Worked questions on a three-helix minibinder for a START-like domain

The target is a START-like domain-containing protein from Spirosomataceae, and the sequence used here may be a single domain of it. Proteins with this fold often enclose a cavity that holds a hydrophobic molecule.

Target sequence: MTKHKFVTEFPFKTSPKVLFNYINSAGGLQQWFANHVSIDSDQNYIFEWDETLHKATHVSRPGKSARFDFLDADEGNSLEFKLILGELDGSTYLRISDTSDNDDDDELQDLWEGLISDLKDIVGG

The site is mostly strand surface. Target residues T57, H58, V59, S60 and R61 form its middle, with Q43, N44, K64, S65, R67, D69 and K82 on strands around them and D42, P62 and L71 in loops. It mixes a greasy patch at V59 and P62 with positive charge at R61, K64, R67 and K82, and it offers strand backbone for hydrogen bonds.

The binder is a 65-residue minibinder with three helices. Helices 2 and 3 face the target.

Starting binder: SKEEEELRIKLLNLAKELASKDPEYQFAYDQAINIAKQGIRNVMPVALEMVEELYQEYLAKKAAQ

Backbone model:
């Protein structure tokens, strides 16, 4: 099985603390990343896109990163959101690592730019 | 399987040790317990790697004090 890892970064003006709430909670992710997000009794995240549910395990480093490893039909897919402080400009960078069957980096970049544009509207840049 | 059991034990032991050394890492042990209960083959190595990285951070933080 061959998965492709795609990595991209986006600068944000908001603080890491505020941004972390939007990458490491069901309520936060539901505002920009998926149509609906819930957490089951095993602490797995359940994302809804296009009326389809996708379950992932969740591990995190408080204030720093959130990682989701997808299960079942999506096994081998993963997402990692990592917050990086740019020491020279004081910006917070969000690094996204997206592992999936999609090896079209231009398509993936366009997809993430659209999603991140929505997130930037919510958090003020 | 036997490999999965070894991973579970390794993950739980390392995360517990880290939490015992510094309570700020209790979250890592809580997460390790949850992942180990599910026993998912592809996820336990990922969780173990994260705990190993946290342990190295702890050691570096300790050395800087």
């Amino acid at each position: 099985m061959t998965k492709h890892k795609f990595v991209t970064e986006f600068p944000f003006k908001t603080s890491p603390k505020v941004l972390f709430n939007y990458i490491n909670s069901a309520g936060g992710l539901q505002q920009w990343f998926a149509n609906h997000v819930s957490i089951d009794s095993d602490q797995n995240y359940i994302f809804e896109w296009d009326e389809t549910l996708h379950k992932a395990t969740h591990v995190s480093r408080p204030g720093k990163s959130a990682r989701f490893d997808f299960l079942d039909a999506d096994e081998g897919n993963s997402l990692e959101f990592k917050l990086i402080l740019g020491e020279l400009d004081g910006s917070t960078y969000l690094r996204i690592s997206d592992t999936s069957d999609n090896d079209d980096d231009d398509e993936l970049q366009d997809l993430w730019e659209g999603l991140i544009s929505d997130l930037k509207d919510i958090v003020g840049g | 399987s036997k490999e999965e059991e070894e991973l579970r034990i390794k993950l739980l032991n390392l995360a517990k040790e880290l939490a015992s050394k510094d309570p700020e890492y209790q979250f890592a042990y809580d997460q390790a317990i949850n992942i180990a209960k599910q026993g998912i083959r592809n996820v336990m190595p990922v969780a173990l790697e994260m705990v190993e990285e946290l342990y190295q951070e702890y050691l570096a933080k300790k050395a800087a004090q």

In the starting model, binder F27, I35, V43, V46, M50 and L54 make nonpolar contacts, Q31, N34 and Q38 make hydrogen bonds, and E57 forms a salt bridge with target R61. Structures and changes in binding alike are computed here, not measured, so whether any of these designs binds is unknown. Each mutant is compared with the incumbent, the best design so far, and replaces it only if it scores above it.

Q: The first mutant carries F27W + N34R + A47L. Positions 27 and 34 lie on helix 2, and 47 lies on helix 3. What do a larger aromatic, a positive charge and a bulkier nonpolar residue do together?

A: The mutant is a far better predicted binder and becomes the incumbent. W27 keeps F27's contacts with target R61 and P62. R34 still packs against target Q43, but trades N34's hydrogen bond to the backbone of target D42 for one to the backbone of target H58. L47, like A47, has no steady contact. The broader aromatic surface of tryptophan may help, but the three mutations arrive together and none can be credited alone.

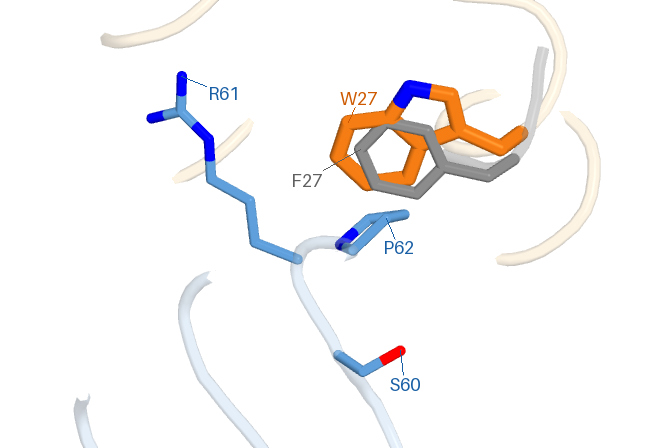
Close-up of F27W, with the old side chain gray, the new one orange and target residues S60, R61 and P62 blue. Only one of the repeated predictions is pictured each time, with dashes for its possible hydrogen bonds; only those that persist from model to model count as bonds in the text.

Q: Now L54A, a single mutation on helix 3 that cuts a large nonpolar side chain down to a methyl group. What follows?

A: This mutation is predicted to be advantageous, and A54 is carried forward. L54 packs against target R61, while A54 only grazes it. In exchange, M50, on the same helix, now packs against target V59, S60 and R61. The smaller residue possibly leaves more room for the methionine. Q31 loses its contact with target V59, yet the balance is still favorable by the score.

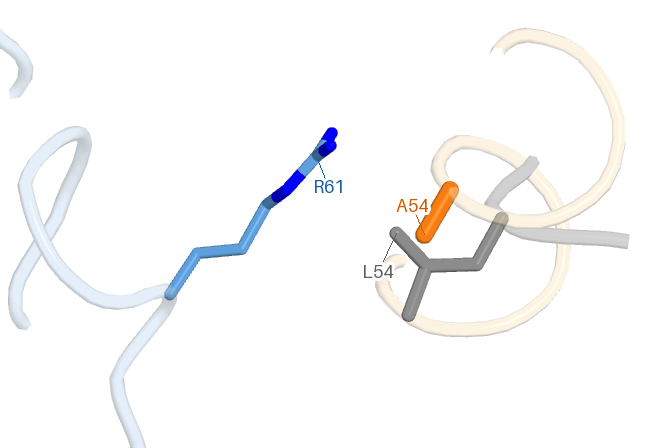
Close-up of L54A, with target residue R61 drawn.

Q: Next comes W27Y + I40S. The first keeps an aromatic ring but adds a hydroxyl, and the second puts a small polar residue in the loop after helix 2. Does the interface accept them?

A: The pair is predicted to be severely damaging, and the incumbent stays. W27 had been packing against target R61 and P62, and I40 against target L71. The mutant's placement on the target is too uncertain for new contacts to be read. Both mutations shrink nonpolar surface, which may be the cause, but their effects cannot be separated.

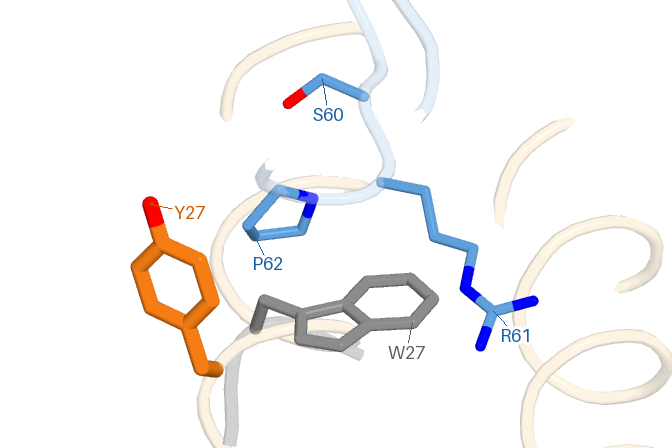
Close-up of W27Y, laid onto the earlier design's pose, with target residues S60, R61 and P62 drawn.

Q: R8K + P45K touches helix 1 and the early part of helix 3. One mutation swaps like charge for like, and the other replaces a rigid proline with a lysine. Is there anything to gain?

A: Yes, the double mutant scores above the incumbent and replaces it, so K8 and K45 are kept. Neither position has a steady contact with the target before or after. The one recorded gain is elsewhere, a hydrogen bond between binder Q38 and target N44. That may contribute, but the contacts do not really explain the improvement, nor show which lysine matters.

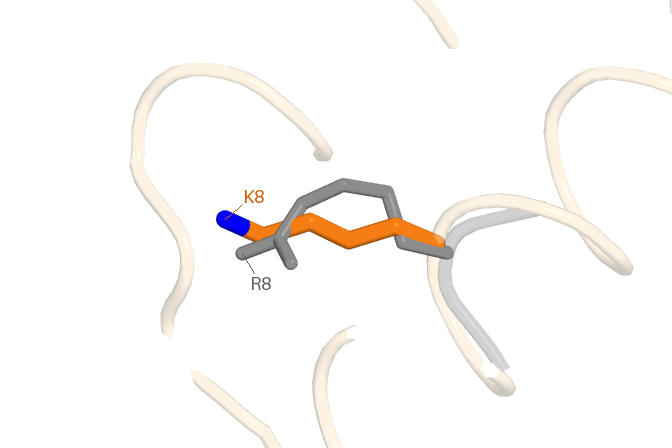
Close-up of R8K, with no target residue near enough to be drawn.

Q: E52Q removes a negative charge from helix 3 while nearly keeping the side chain's size. Does the charge matter here?

A: Apparently not, as the mutation is predicted to be tolerated, with about the same score. The incumbent keeps E52. Neither glutamate nor glutamine makes a steady contact with the target, which fits the lack of effect.

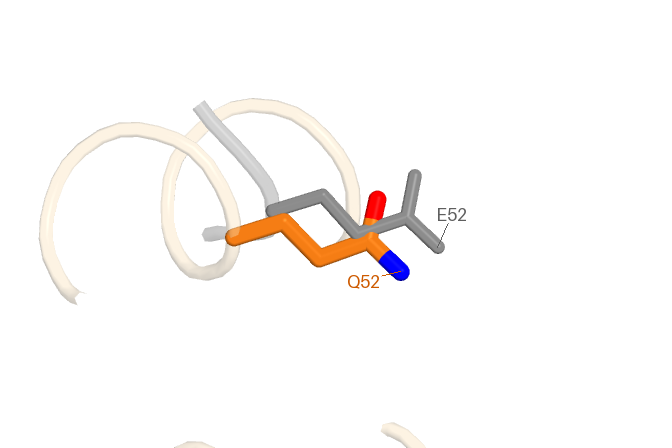
Close-up of E52Q, with no target residue near enough to be drawn.

Q: One position along helix 3, E53M exchanges a charged side chain for a flexible nonpolar one. Is that a loss?

A: It is close to neutral by the score, and E53 stays in the incumbent. E53 makes only a marginal contact with target K82, and M53 makes no steady one, so there is little to lose. Binder Q38 also drops its hydrogen bond to the backbone of target D42, with no visible penalty. One contact missing from a model need not move the prediction.

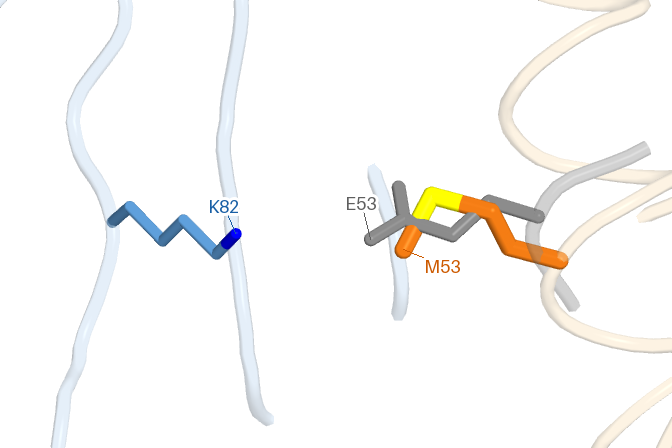
Close-up of E53M, with target residue K82 drawn.

Q: V46A + L47V + E53A trims three side chains on helix 3 at once. Can the helix afford it?

A: The triple mutant is a far poorer predicted binder, so the incumbent is unchanged. The contacts look surprisingly intact: A46 still packs against target R67, as V46 did, and V47 still packs against target V59, as L47 does in the incumbent. A53 lightly touches target R61 instead of K82. Smaller side chains may bury less nonpolar surface, but the listed contacts do not account for so large a drop.

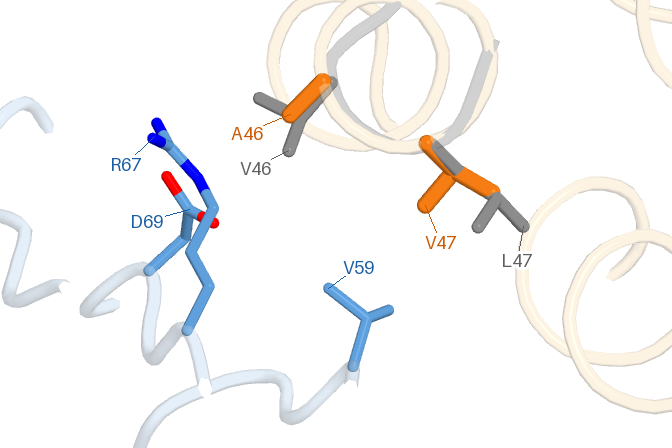
Close-up of V46A and L47V, with target residues V59, R67 and D69 drawn.

Q: W27F + Q31F + A64N places two phenylalanines on helix 2 and a polar residue near the end of helix 3. Does extra aromatic surface pay?

A: This mutant scores far below the incumbent, which stays in place. In the incumbent, Q31 makes a hydrogen bond to the backbone of target S60, and phenylalanine has no polar side-chain group to replace it. That loss is a plausible contributor. W27's contacts with target R61 and P62 are also at stake, and no dependable complex is predicted from which to judge them.

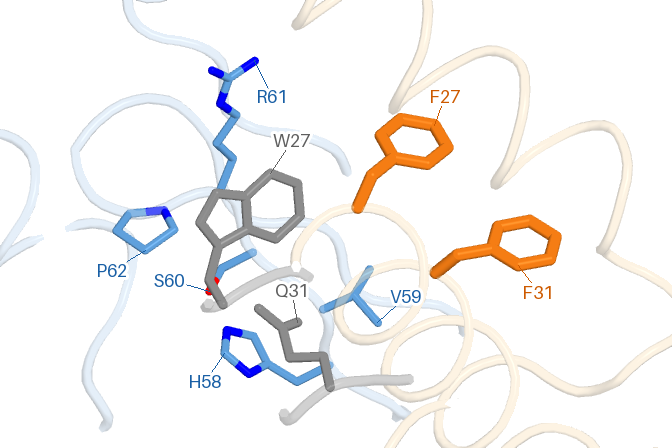
Close-up of W27F and Q31F, laid onto the earlier design's pose, with target residues H58, V59, S60, R61 and P62 drawn.

Q: W27F + Q31L + A54D keeps an aromatic at 27, puts a nonpolar residue at 31 and adds a negative charge at 54, near target R61. Could the new charge compensate?

A: It does not appear to, since the combination is expected to hurt badly. The incumbent remains. Leucine, like phenylalanine, cannot make Q31's side-chain hydrogen bond to the backbone of target S60, which may be part of the problem. With the binding pose unresolved, whether D54 ever meets target R61 is unknown.

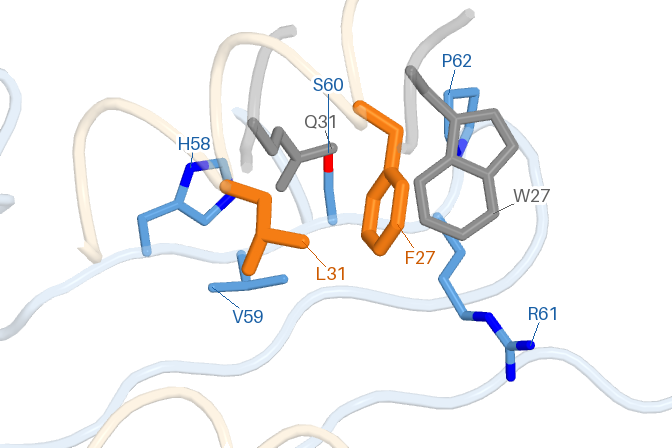
Close-up of W27F and Q31L, with target residues H58, V59, S60, R61 and P62 drawn.

Q: E57K reverses a charge on helix 3. How does the site respond to a lysine there?

A: It is inferior by the score, plainly though not drastically, and E57 is retained. E57 forms a salt bridge with target R61, whereas K57 sets a second positive charge near that arginine. Repulsion in place of attraction is the likely reason, and here the mutation stands alone. Q38's hydrogen bond to the backbone of target D42 disappears too, although E53M lost the same bond at no apparent cost.

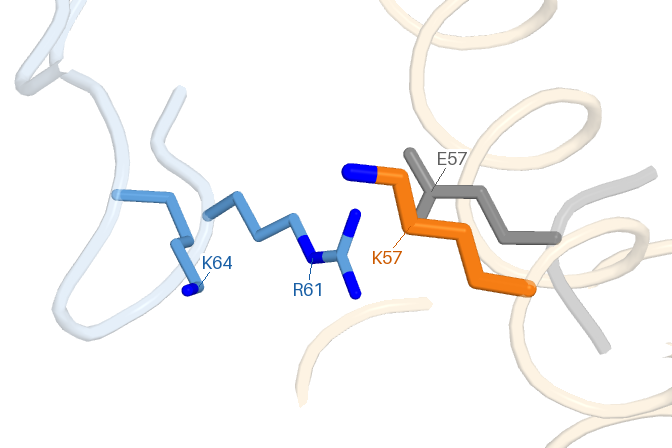
Close-up of E57K, with target residues R61 and K64 drawn.

Q: W27F + Q31L returns, this time with A54G, which removes even the methyl group at position 54. Does this company suit the pair better?

A: Again the mutant is a much poorer predicted binder, and the incumbent holds. The shared pair W27F + Q31L is the natural suspect, because it gives up tryptophan's larger surface and glutamine's polar group together. Still, the starting design carried F27 alongside Q31 in a readable pose, so phenylalanine at 27 is not excluded by itself. The new contacts cannot be read with confidence.

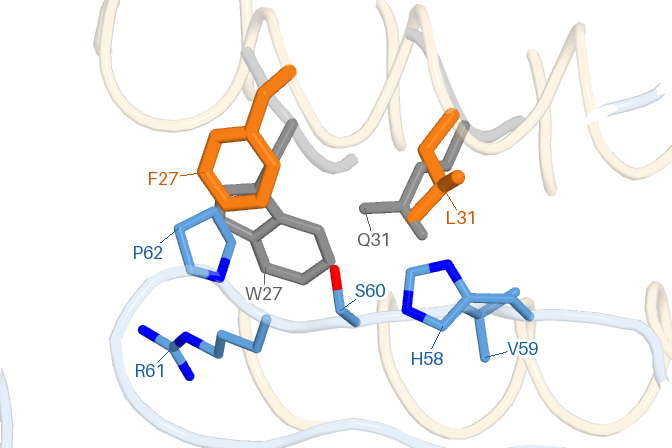
Close-up of W27F and Q31L, laid onto the earlier design's pose, with target residues H58, V59, S60, R61 and P62 drawn.

Q: Q31H + R34W + M50H changes two polar positions on helix 2 and a nonpolar one on helix 3. Can histidine and tryptophan take over?

A: The prediction is strongly unfavorable, and all three incumbent residues stay. At stake are Q31's hydrogen bond to the backbone of target S60, R34's to the backbone of target H58, and M50's packing against target V59 and S60. Histidine is more polar than methionine, so it may suit the greasy V59 less well. The model gives no trustworthy placement, and the three effects remain tangled.

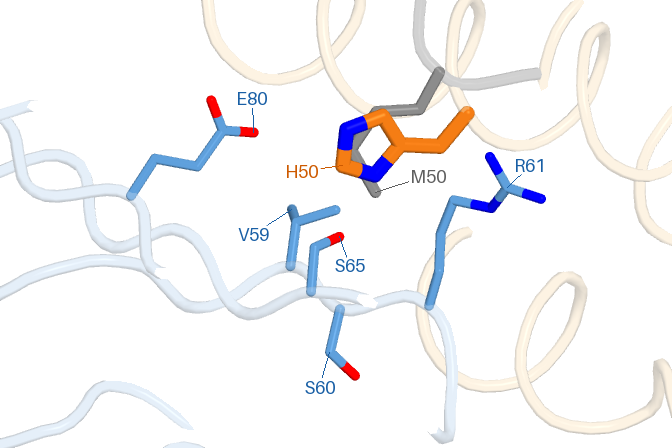
Close-up of M50H, with target residues V59, S60, R61, S65 and E80 drawn.

Q: E24D + I40V + A54S makes three conservative changes: a shorter acid and a smaller nonpolar residue in loops, and an added hydroxyl on helix 3. Do small steps add up?

A: They leave the score about where it was, so the incumbent is kept. S54 gains a hydrogen bond to target R61, and E53 a salt bridge with the same arginine. Against that, I40's slight contacts with target T57 and L71 vanish, as does Q38's hydrogen bond to target N44. Gains and losses may simply offset each other.

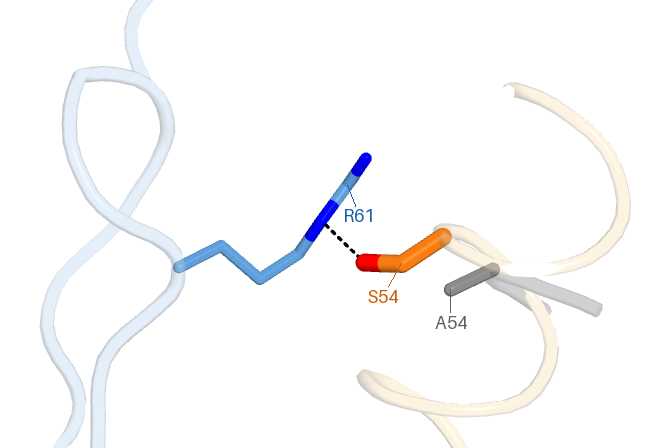
Close-up of A54S, with target residue R61 drawn.

Q: E53F puts a large aromatic where E53M placed a flexible chain. Does a ring find something to hold?

A: No clear change is predicted, and E53 remains. F53 makes no steady contact with the target, while E53 had only a faint one with target K82. As with methionine, the position seems too peripheral for the swap to matter.

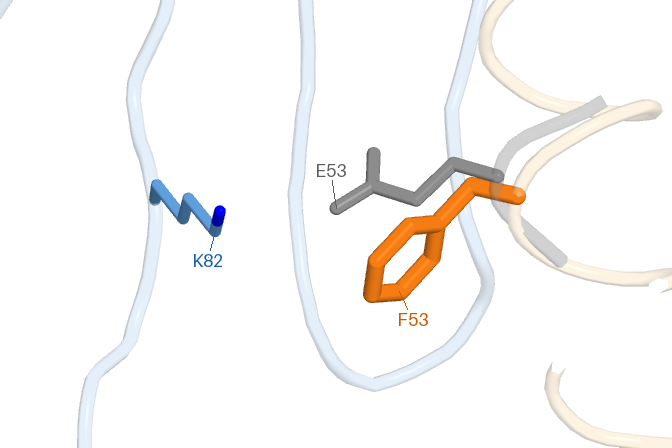
Close-up of E53F, with target residue K82 drawn.

Q: E24L + L47F makes a loop position nonpolar and turns a helix 3 leucine into a bulkier aromatic. Is more greasy surface welcome?

A: The double mutant is predicted to be highly damaging, and the incumbent stands. L47 packs against target V59, and phenylalanine's rigid ring may not fit the same space. E24 has no steady target contact, so its part in the loss is unclear, and the mutant's own pose is too doubtful to settle the matter.

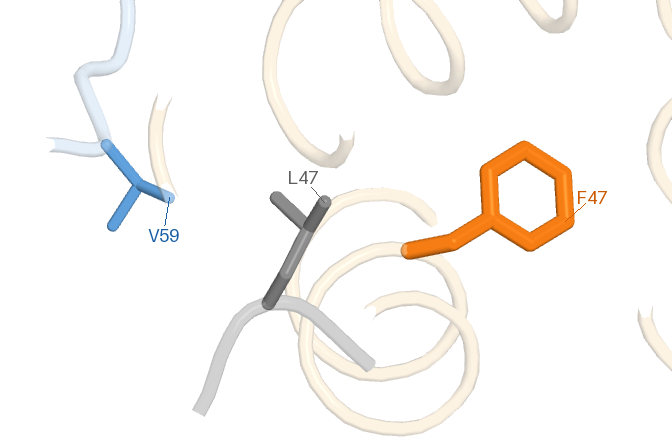
Close-up of L47F, laid onto the earlier design's pose, with target residue V59 drawn.

Q: Q31L + R34A strips the polar groups from two helix 2 side chains. How much do they matter?

A: A great deal, as a pair: the mutant scores far below the incumbent, which is unchanged. Neither leucine nor alanine can replace the side-chain hydrogen bonds that Q31 and R34 make to the backbones of target S60 and H58. R34's packing against target Q43 is at risk as well. That is a reasonable explanation, though no reliable pose confirms it.

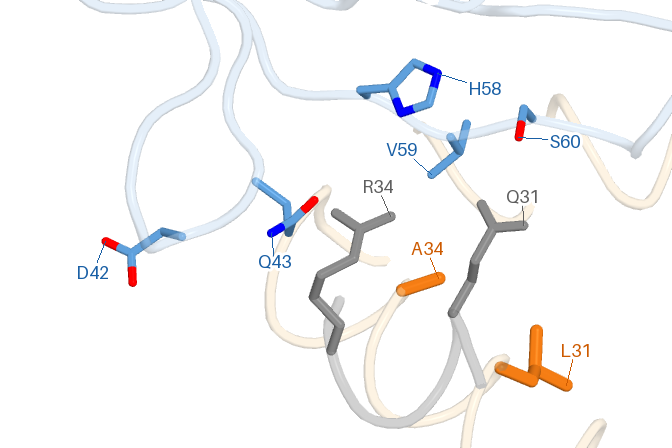
Close-up of R34A and Q31L, laid onto the earlier design's pose, with target residues D42, Q43, H58, V59 and S60 drawn.

Q: I35L + E57V pairs a subtle reshaping on helix 2 with the loss of a charge on helix 3. Which contacts survive?

A: Few of the important ones, and the pair is expected to hurt severely, so I35 and E57 stay. L35 still packs against target V59, but V57 merely brushes target R61 where E57 had a salt bridge. The whole pose shifts, and L47's contact with target V59 and Q38's hydrogen bond to target N44 are lost. The missing negative charge is a likely factor, though I35L may share the blame.

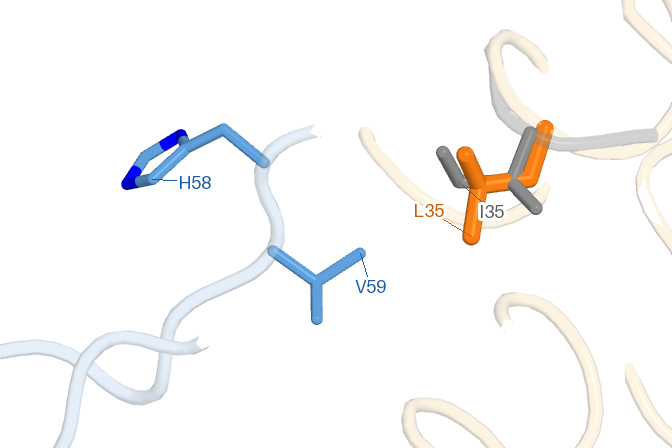
Close-up of I35L, with target residues H58 and V59 drawn.

The best design is therefore the one with F27W, N34R, A47L, L54A, R8K and P45K, and it is a far better predicted binder than the start.

Final binder: SKEEEELKIKLLNLAKELASKDPEYQWAYDQAIRIAKQGIRNVMKVLLEMVEEAYQEYLAKKAAQ

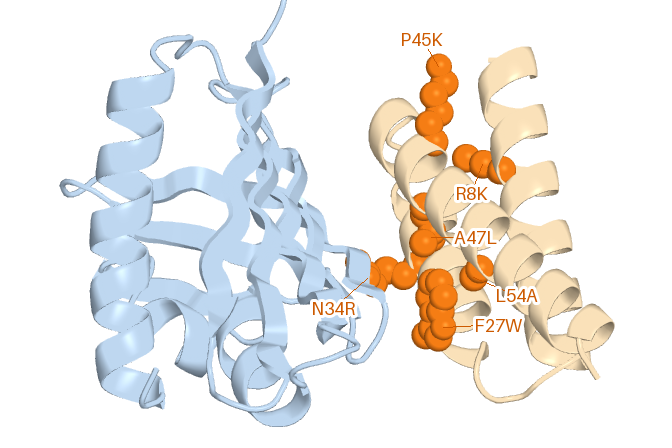
The whole final complex, with the target pale blue, the binder pale orange and the side chains that differ from the start shown as orange spheres.

What does this target want from a binder? The predictions favor a two-helix face that matches greasy contacts to target V59 and P62, polar side chains to the strand backbone, and negative charge to target R61.

On helix 2, they favor tryptophan at 27, against target R61 and P62. Tyrosine and phenylalanine appear there only in losing combinations, so the preference is suggestive. Position 31 wants a side chain that can hydrogen-bond to the backbone of target S60. Glutamine does so, while leucine, phenylalanine and histidine all sit in mutants that fall far behind, always with other changes. Arginine at 34 reaches the backbone of target H58, and alanine or tryptophan there fares badly, again in company. Isoleucine at 35 packs against target V59.

On helix 3, the clearest lesson is position 57: keep an acid facing target R61, and avoid lysine. Position 54 favors a small residue, with alanine predicted to beat leucine and serine tolerated in a group. Leucine at 47 and methionine at 50 supply nonpolar contact with target V59, and their replacements lose only in combinations. Positions 52 and 53 look permissive, so they offer freedom rather than affinity. The lysines at 8 and 45 are favored as a pair, for reasons the contacts do not show.

Above all, the predictions advise against trading the polar groups at 31 and 34 for grease, and against changing several contact residues at once.